Designing a minibinder for the flagellar secretion chaperone FliS

A lone tryptophan sits among the helices of the binding site on FliS, a flagellar secretion chaperone from Gammaproteobacteria. Facing it is a 65-residue minibinder with three helices.

Target: MYQSGASQYQKVNVTSEVLDADPHRLIQLLMEAALTRMAQAKGAIQRKDMQEKASLLGRVNEIIQTLKSSLDHTQGGELAGNLDRLYDYMIRRILEASGQNSTDMIDEVMGLMLEVKTGWDGIRQEYLESVHGTRPETDESASGRLSSSVSA

Starting binder: MSSFSDESTEEEREKFAAFLRELLGEAENEEEKREAYKQFAKAVKLDLTEKQYRKAAKLILGEDD

The two are predicted to dock like this:
Amino acid sequence: MYQSGASQYQKVNVTSEVLDADPHRLIQLLMEAALTRMAQAKGAIQRKDMQEKASLLGRVNEIIQTLKSSLDHTQGGELAGNLDRLYDYMIRRILEASGQNSTDMIDEVMGLMLEVKTGWDGIRQEYLESVHGTRPETDESASGRLSSSVSA
Amino acid sequence: MSSFSDESTEEEREKFAAFLRELLGEAENEEEKREAYKQFAKAVKLDLTEKQYRKAAKLILGEDD
Repeated sequence: MYQSGASQYQKVNVTSEVLDADPHRLIQLLMEAALTRMAQAKGAIQRKDMQEKASLLGRVNEIIQTLKSSLDHTQGGELAGNLDRLYDYMIRRILEASGQNSTDMIDEVMGLMLEVKTGWDGIRQEYLESVHGTRPETDESASGRLSSSVSA
Repeated sequence: MSSFSDESTEEEREKFAAFLRELLGEAENEEEKREAYKQFAKAVKLDLTEKQYRKAAKLILGEDD
């Protein structure tokens, strides 16, 4: 009874934190999980642990498929199309990396994922403002008027 | 005529990286950043169902198998 309680408690706590994530944060967490598993897969290759490598890279491709399925091609225009093609490339490249045990190819995909994540992270503030319905006057903040919250 | 060498793949990768860099990394002002947000917000579904959240959570956490 005691041992079961500890495992159940940990699972509920972590799952609750992820399920409380807003949609923008959820996508950040997916990208972070993919990057982490790619780093772990490089280590598995170096240790010649081929079973762990295949498991980790399979998980990475599941994450990328989820990111790809989150694209809105009806509304998203050129950016959605560009991301879709990039995700397809990354999936193929991960399969090649696994077949060739190439950490260089994993590094390439990690770099591409980081580029996408940088862009996604960069819109966090605007996402939060759109959800809260508050839109401060950026002209006054940018024109040398000290926004007390930003300057402090 | 191995036209499908690394050149084609490298070109597409560089085009995407340059596009993202221009969109968010080289925005000169807040108006350009707001436009980048609008494009991203249209490109990604942000109204996920509860089932979609749970599926994503399993992938993020690695699910204990």

All structures and binding effects here are computed estimates that experiments would have to confirm. Each design makes its changes to the baseline, the best binder so far, and is compared with it.

1. Do S5K and A56M make the binder bind the target better? Prediction: yes, binding goes up, and this becomes the baseline. In helix 3, Met56 keeps alanine's contacts with target Leu26 and Leu30 and also reaches Thr66. Loop position 5 makes no steady contact either way, so fuller hydrophobic packing by methionine is a plausible, though not isolated, cause.

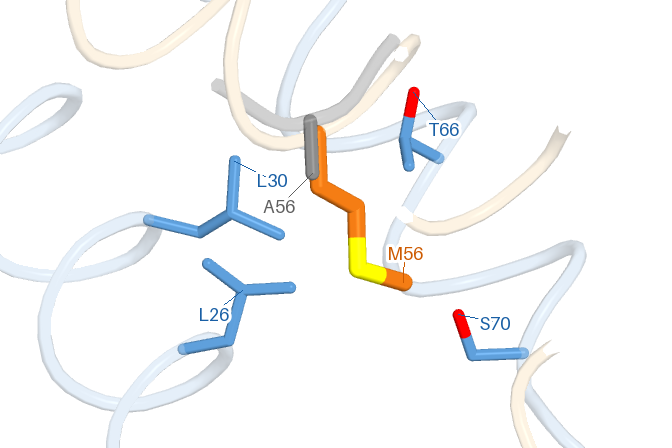
A56M beside target Leu26, Leu30, Thr66 and Ser70, with the old side chain gray, the new one orange and target residues blue. Here and below, any dashes link polar atoms that lie close in one sampled model; some don't hold up in repeat predictions, and the text doesn't count them.

2. Do S8D and L23I strengthen binding? Prediction: no, binding stays about the same, and the baseline stands. Loop position 8 remains clear of the target, while Ile23 in helix 1 gains only a glancing contact with target Leu79.

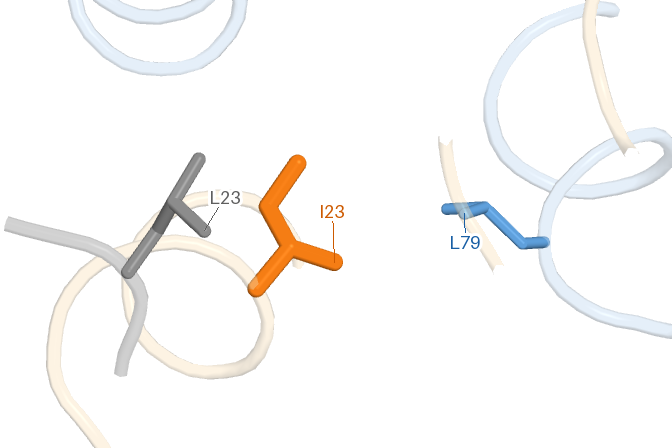
L23I near target Leu79, with the old binder overlaid on the new pose.

3. Should I prioritize F40Y and M56A? Prediction: no, binding falls. The baseline's Phe40, in helix 2, rests against target Leu79, Gly119, Ile123 and the tryptophan, Trp120. The new binder cannot be placed reliably, so its contacts are unknown. A hydroxyl may suit that nonpolar patch poorly, but the design also gives up Met56.

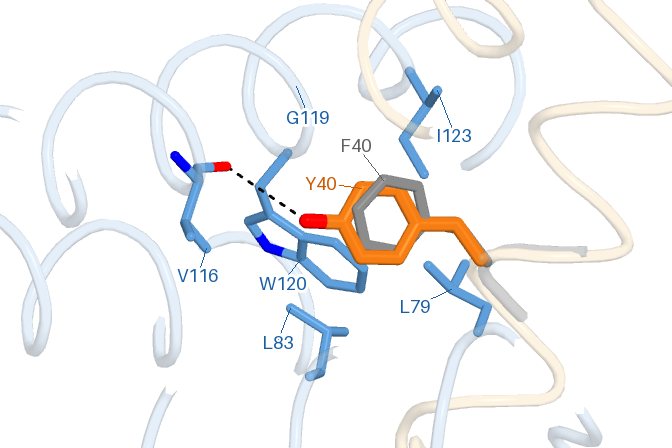
F40Y among target Leu79, Leu83, Val116, Gly119, Trp120 and Ile123.

4. Do R13I and F19V, both in helix 1, make the binder bind better? Prediction: no, binding is about level, so neither is kept. Ile13 adds target Leu86 and Tyr89 to arginine's contact with Leu112, and position 19 has no steady partner before or after. The contacts do not explain why the extra packing earns nothing.

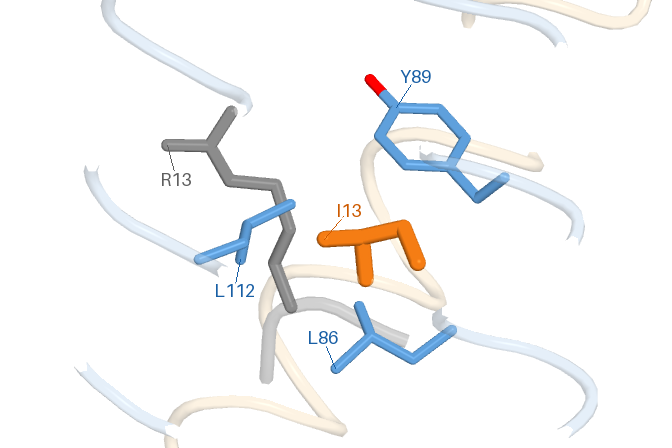
R13I with target Leu86, Tyr89 and Leu112.

5. Do L24P and K33R strengthen binding? Prediction: yes, they strengthen it, and both enter the baseline. Loop residue Leu24 only grazes target Thr118, whereas Pro24 settles against Gly119 and Ile123. Its compact ring may suit the flat surface that glycine leaves, while stiffening the loop. Arg33 in helix 2 lightly meets target Gly122 and Glu126, and its share of the gain is unknown.

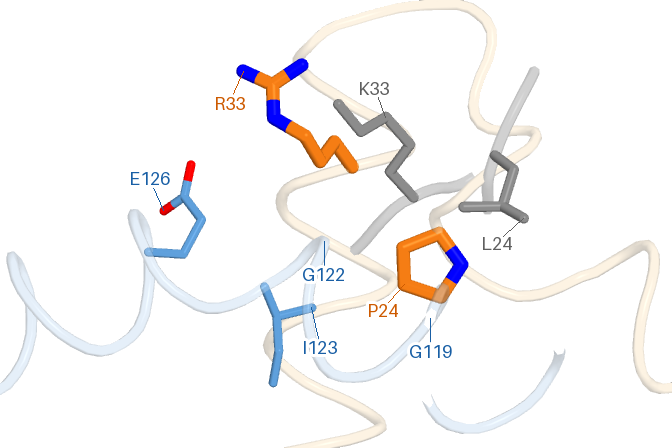
L24P and K33R beside target Gly119, Gly122, Ile123 and Glu126.

6. Should I prioritize R33P and A36I? Prediction: no, deprioritize them; binding falls. Both helix 2 positions lose their faint target contacts, and binder Tyr37 loses target Tyr127 and its hydrogen bond to Ser130. Proline may distort the helix that presents Tyr37, though the bulkier Ile36 could also contribute.

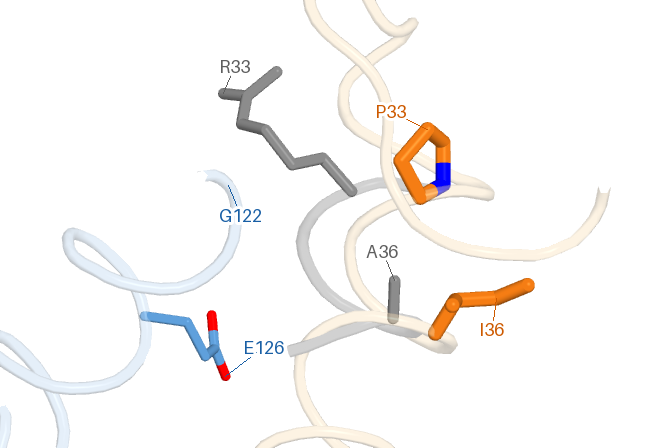
R33P and A36I near target Gly122 and Glu126.

7. Do R13I and K42R make the binder bind better? Prediction: no, binding stays about the same, as does the baseline. Ile13 again meets target Leu86, Tyr89 and Leu112. It removes a like-charge encounter with target Arg93 but also a salt bridge to Glu108, so the effects may cancel. Arg42 in helix 2 preserves lysine's contact with target Gln75 and backbone hydrogen bond to Gly76.

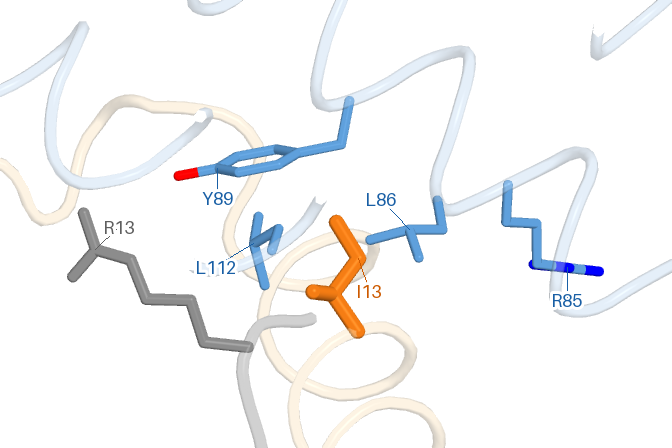
R13I beside target Arg85, Leu86, Tyr89 and Leu112.

8. Do Y53V and I60D, both in helix 3, strengthen binding? Prediction: no, binding gets much weaker. Asp60 forms salt bridges with target Arg37 and Arg59 but abandons isoleucine's hydrophobic seat on Val18, Leu26, Leu29 and Leu30. Val53 loses tyrosine's hydrogen bond to the backbone of target Ala21. The new charge pairs apparently cannot repay these combined losses.

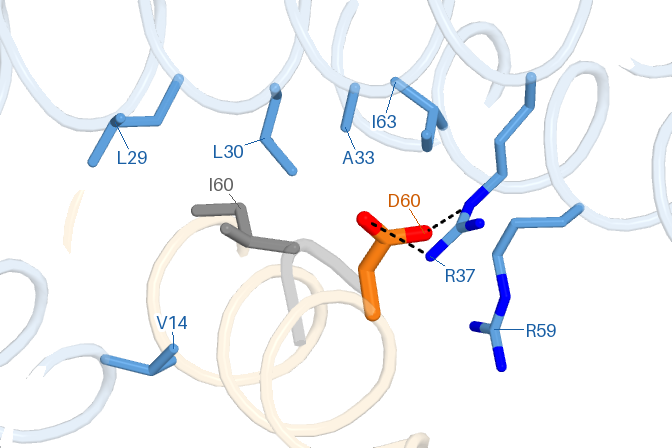
I60D among target Val14, Leu29, Leu30, Ala33, Arg37, Arg59 and Ile63.

9. Should I prioritize L46D and K55Q? Prediction: no, binding drops. Loop residue Leu46 nestles against target Pro23, Trp120 and Tyr127, while aspartate only brushes Pro23. Position 55 in helix 3 skims target Thr66 either way, so placing a charge by those rings is the likelier cost.

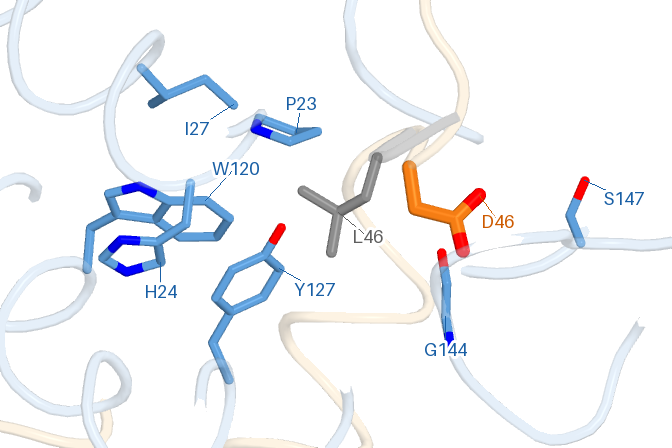
L46D with target residues including Pro23, Trp120 and Tyr127.

10. Does L23I alone make the binder bind better? Prediction: no, binding is essentially unchanged, and leucine stays. Leu23 lightly touches target Leu79, Glu115, Val116 and Gly119, while isoleucine holds no steady contact. Those marginal contacts seem to count for little.

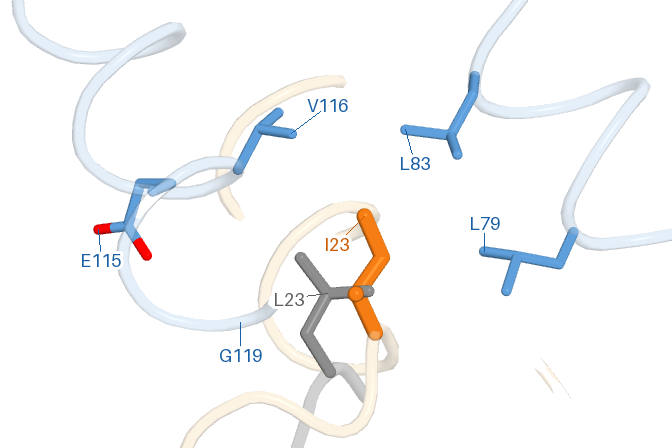
L23I near target Leu79, Leu83, Glu115, Val116 and Gly119.

11. Do A18R and R21A strengthen binding? Prediction: yes, binding strengthens, and the pair joins the baseline. Neither helix 1 position steadily contacts the target before or after in this comparison, so the contacts leave the gain unexplained.

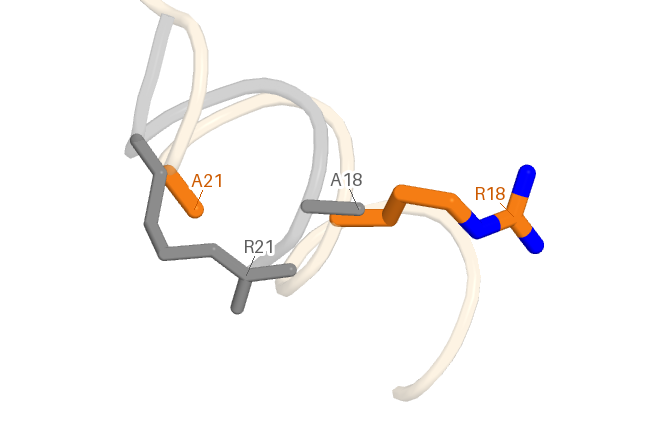
A18R and R21A, with no target residue close enough to draw.

12. Should I prioritize V44R? Prediction: no, deprioritize it; binding falls sharply. Loop residue Val44 lies against target Trp120. Arginine keeps that contact, reaches Ile27, and hydrogen bonds to the target's Ser70, Tyr87 and Leu67 backbone. Burying a large, charged side chain probably costs more than these bonds return.

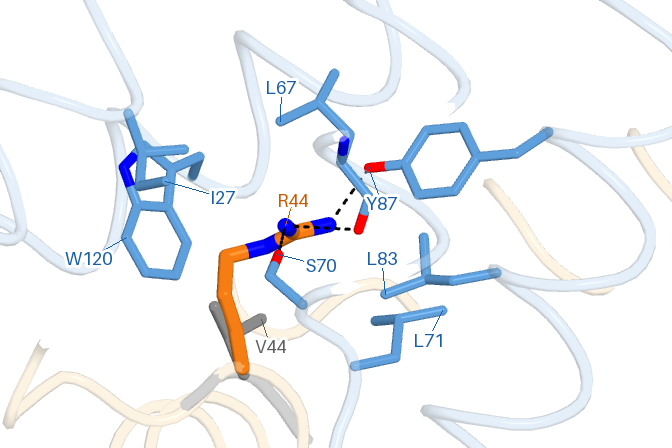
V44R among target Ile27, Leu67, Ser70, Leu71, Leu83, Tyr87 and Trp120.

13. Does E7L make the binder bind better? Prediction: yes, binding goes up, giving a new baseline. Glu7, in the opening loop, has no steady partner, but leucine lies against target Asn82, Arg85 and Leu86. Binder Arg13 also gains target Leu86 and Tyr89. Extending the hydrophobic interface appears to outweigh the salt bridges lost to target Arg92 and Glu108.

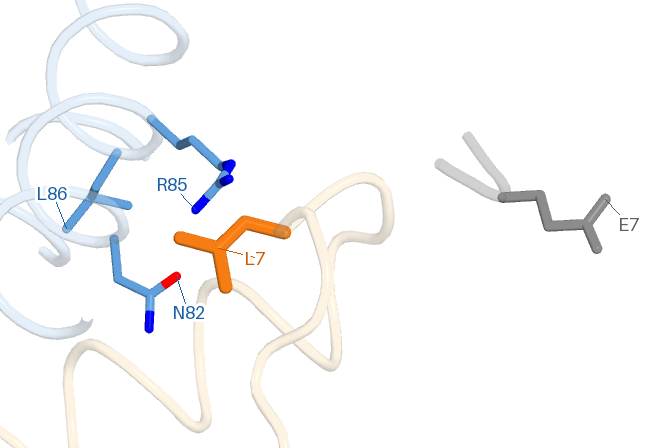
E7L beside target Asn82, Arg85 and Leu86.

14. Does A41L strengthen binding? Prediction: no, binding gets weaker. Ala41 in helix 2 has no steady contact, and leucine reaches target Ile123, Glu126 and Tyr127. However, binder Pro24 loses target Ile123 and binder Arg33 no longer rests on Glu126, suggesting that the added bulk displaces useful neighbors.

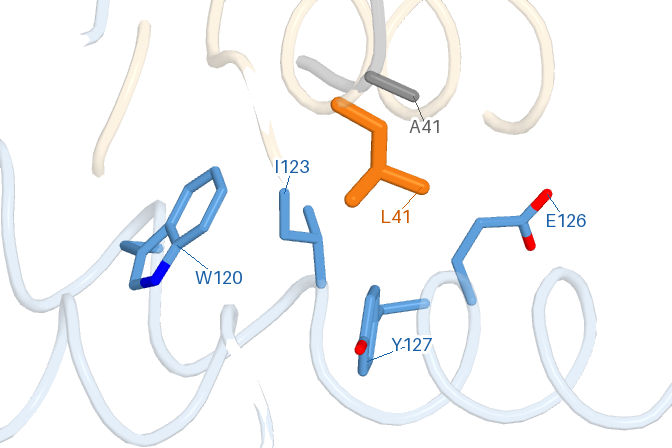
A41L with target Trp120, Ile123, Glu126 and Tyr127.

15. Should I prioritize F16Y and Y37R? Prediction: no, binding falls steeply. In helix 1, Tyr16 loses phenylalanine's contacts with target Leu79, Asn82 and Leu83, and binder Leu7 comes away too. In helix 2, Arg37 gains a salt bridge to target Glu126 but gives up Tyr127 and the Ser130 hydrogen bond. Two aromatic anchors change together, so either could be responsible.

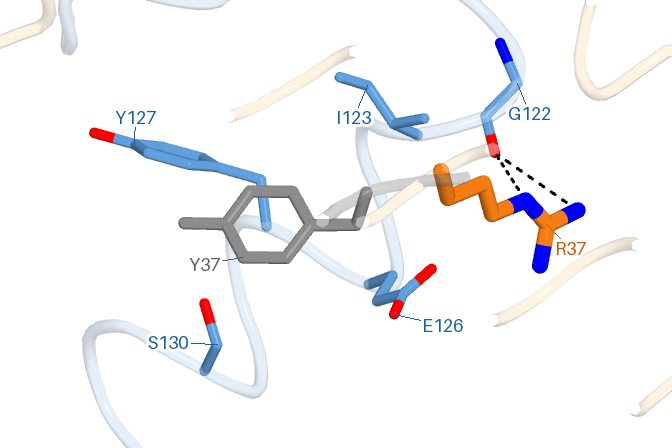
Y37R beside target Gly122, Ile123, Glu126, Tyr127 and Ser130.

16. Do D6W and R18M make the binder bind better? Prediction: no, it binds far worse. Loop residue Asp6 grazes target Arg85, whereas Trp6 leans on Arg92, and binder Leu7 loses its patch. Met18 also forfeits a salt bridge to target Glu115 that Arg18 makes in this baseline. Both losses may matter.

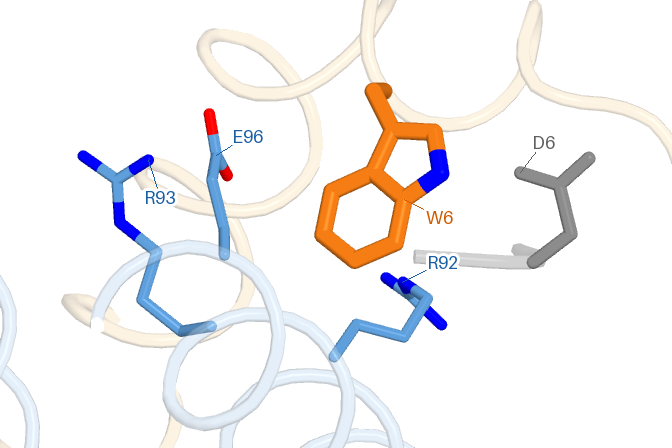
D6W near target Arg92, Arg93 and Glu96.

17. Do L7I and A43E strengthen binding? Prediction: no, binding weakens. Ile7 holds none of leucine's contacts, perhaps because it branches closer to the backbone. In helix 2, Glu43 keeps alanine's contacts and adds hydrogen bonds to the backbone of target Leu79 and Ala80, yet the pair still loses ground.

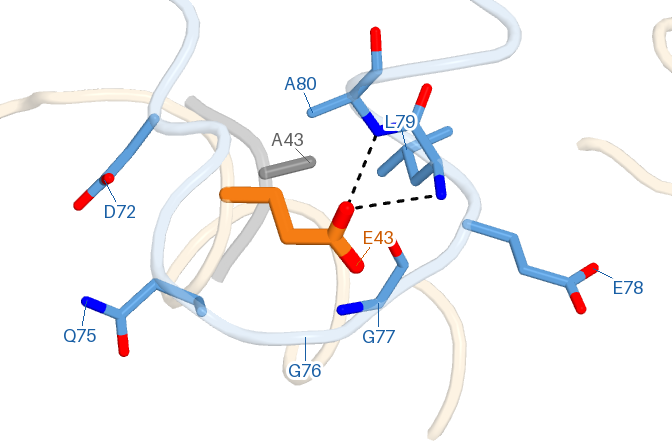
A43E beside target Asp72 and the stretch from Gln75 to Ala80.

18. Should I prioritize K5M and F16Y? Prediction: no, deprioritize them; binding falls sharply. Lys5 only skims the target, while Met5 takes up target Arg85 and Leu86 as binder Leu7 leaves them. Tyr16 again loses target Leu79, Asn82 and Leu83. The repeat suggests its hydroxyl fits this leucine-rich patch poorly, although F16Y is never tested alone.

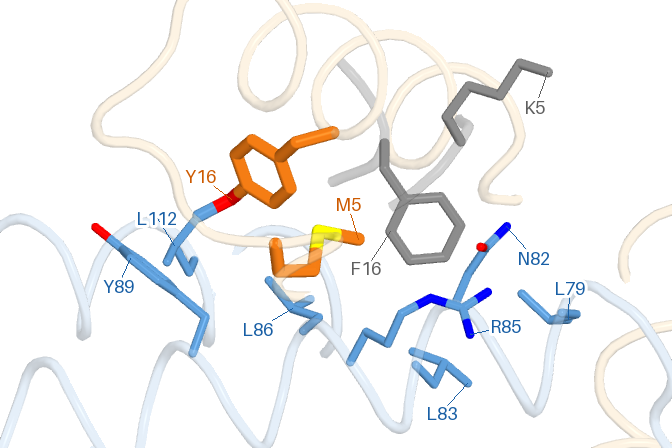
F16Y and K5M with target residues including Leu79, Asn82, Leu83, Arg85 and Leu86.

19. Do L20I and R34K make the binder bind better? Prediction: yes, binding goes up, and both are kept. Ile20 in helix 1 retains target Val116 but releases Leu83. Lys34 in helix 2 brushes target Glu126, where arginine also brushes Glu129. With nothing new gained, the contacts do not account for the improvement.

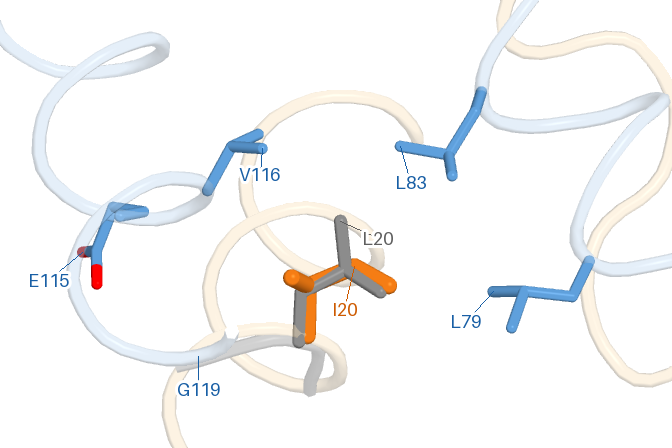
L20I among target Leu79, Leu83, Glu115, Val116 and Gly119.

Design 19 is the best overall, with a confidently modelled interface and far better predicted binding than the start. It carries S5K, E7L, A18R, L20I, R21A, L24P, K33R, R34K and A56M.

Final binder: MSSFKDLSTEEEREKFARFIAELPGEAENEEERKEAYKQFAKAVKLDLTEKQYRKMAKLILGEDD

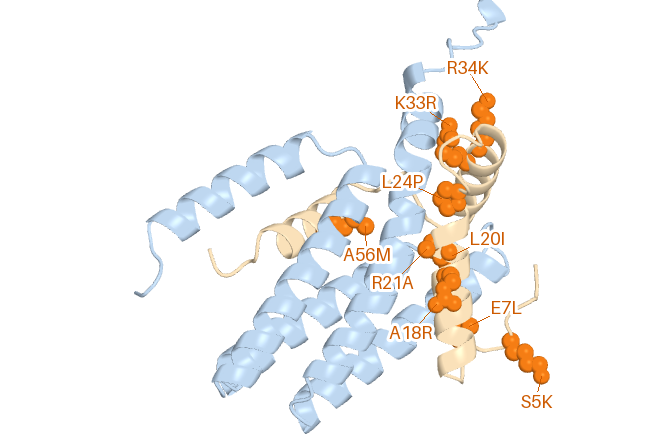
The final complex, with the target pale blue, the binder pale orange and side chains that differ from the start as orange spheres.

What does this target want from a binder? The predictions favor well-fitted hydrophobic side chains across its helices. Around target Trp120, they favor binder Phe40, a compact Val44 and Leu46, with Pro24 over target Gly119 and Tyr37 hydrogen bonding to target Ser130. Binder Leu7 and Phe16 cover the patch around target Leu86, while binder Met56, Leu59 and Ile60 cover the one around target Leu30. Backbone hydrogen bonds from binder positions 42, 43 and 45 hold the target's Ser70 to Gly76 stretch.

The predictions disfavor arginine at binder position 44 and leucine at 41. With less certainty, because the changes come in pairs, they also disfavor aspartate at 46 or 60, tyrosine at 16 or 40, proline at 33, and changes that dislodge Leu7. New salt bridges and hydrogen bonds are not expected to make up for lost hydrophobic packing or a buried charge.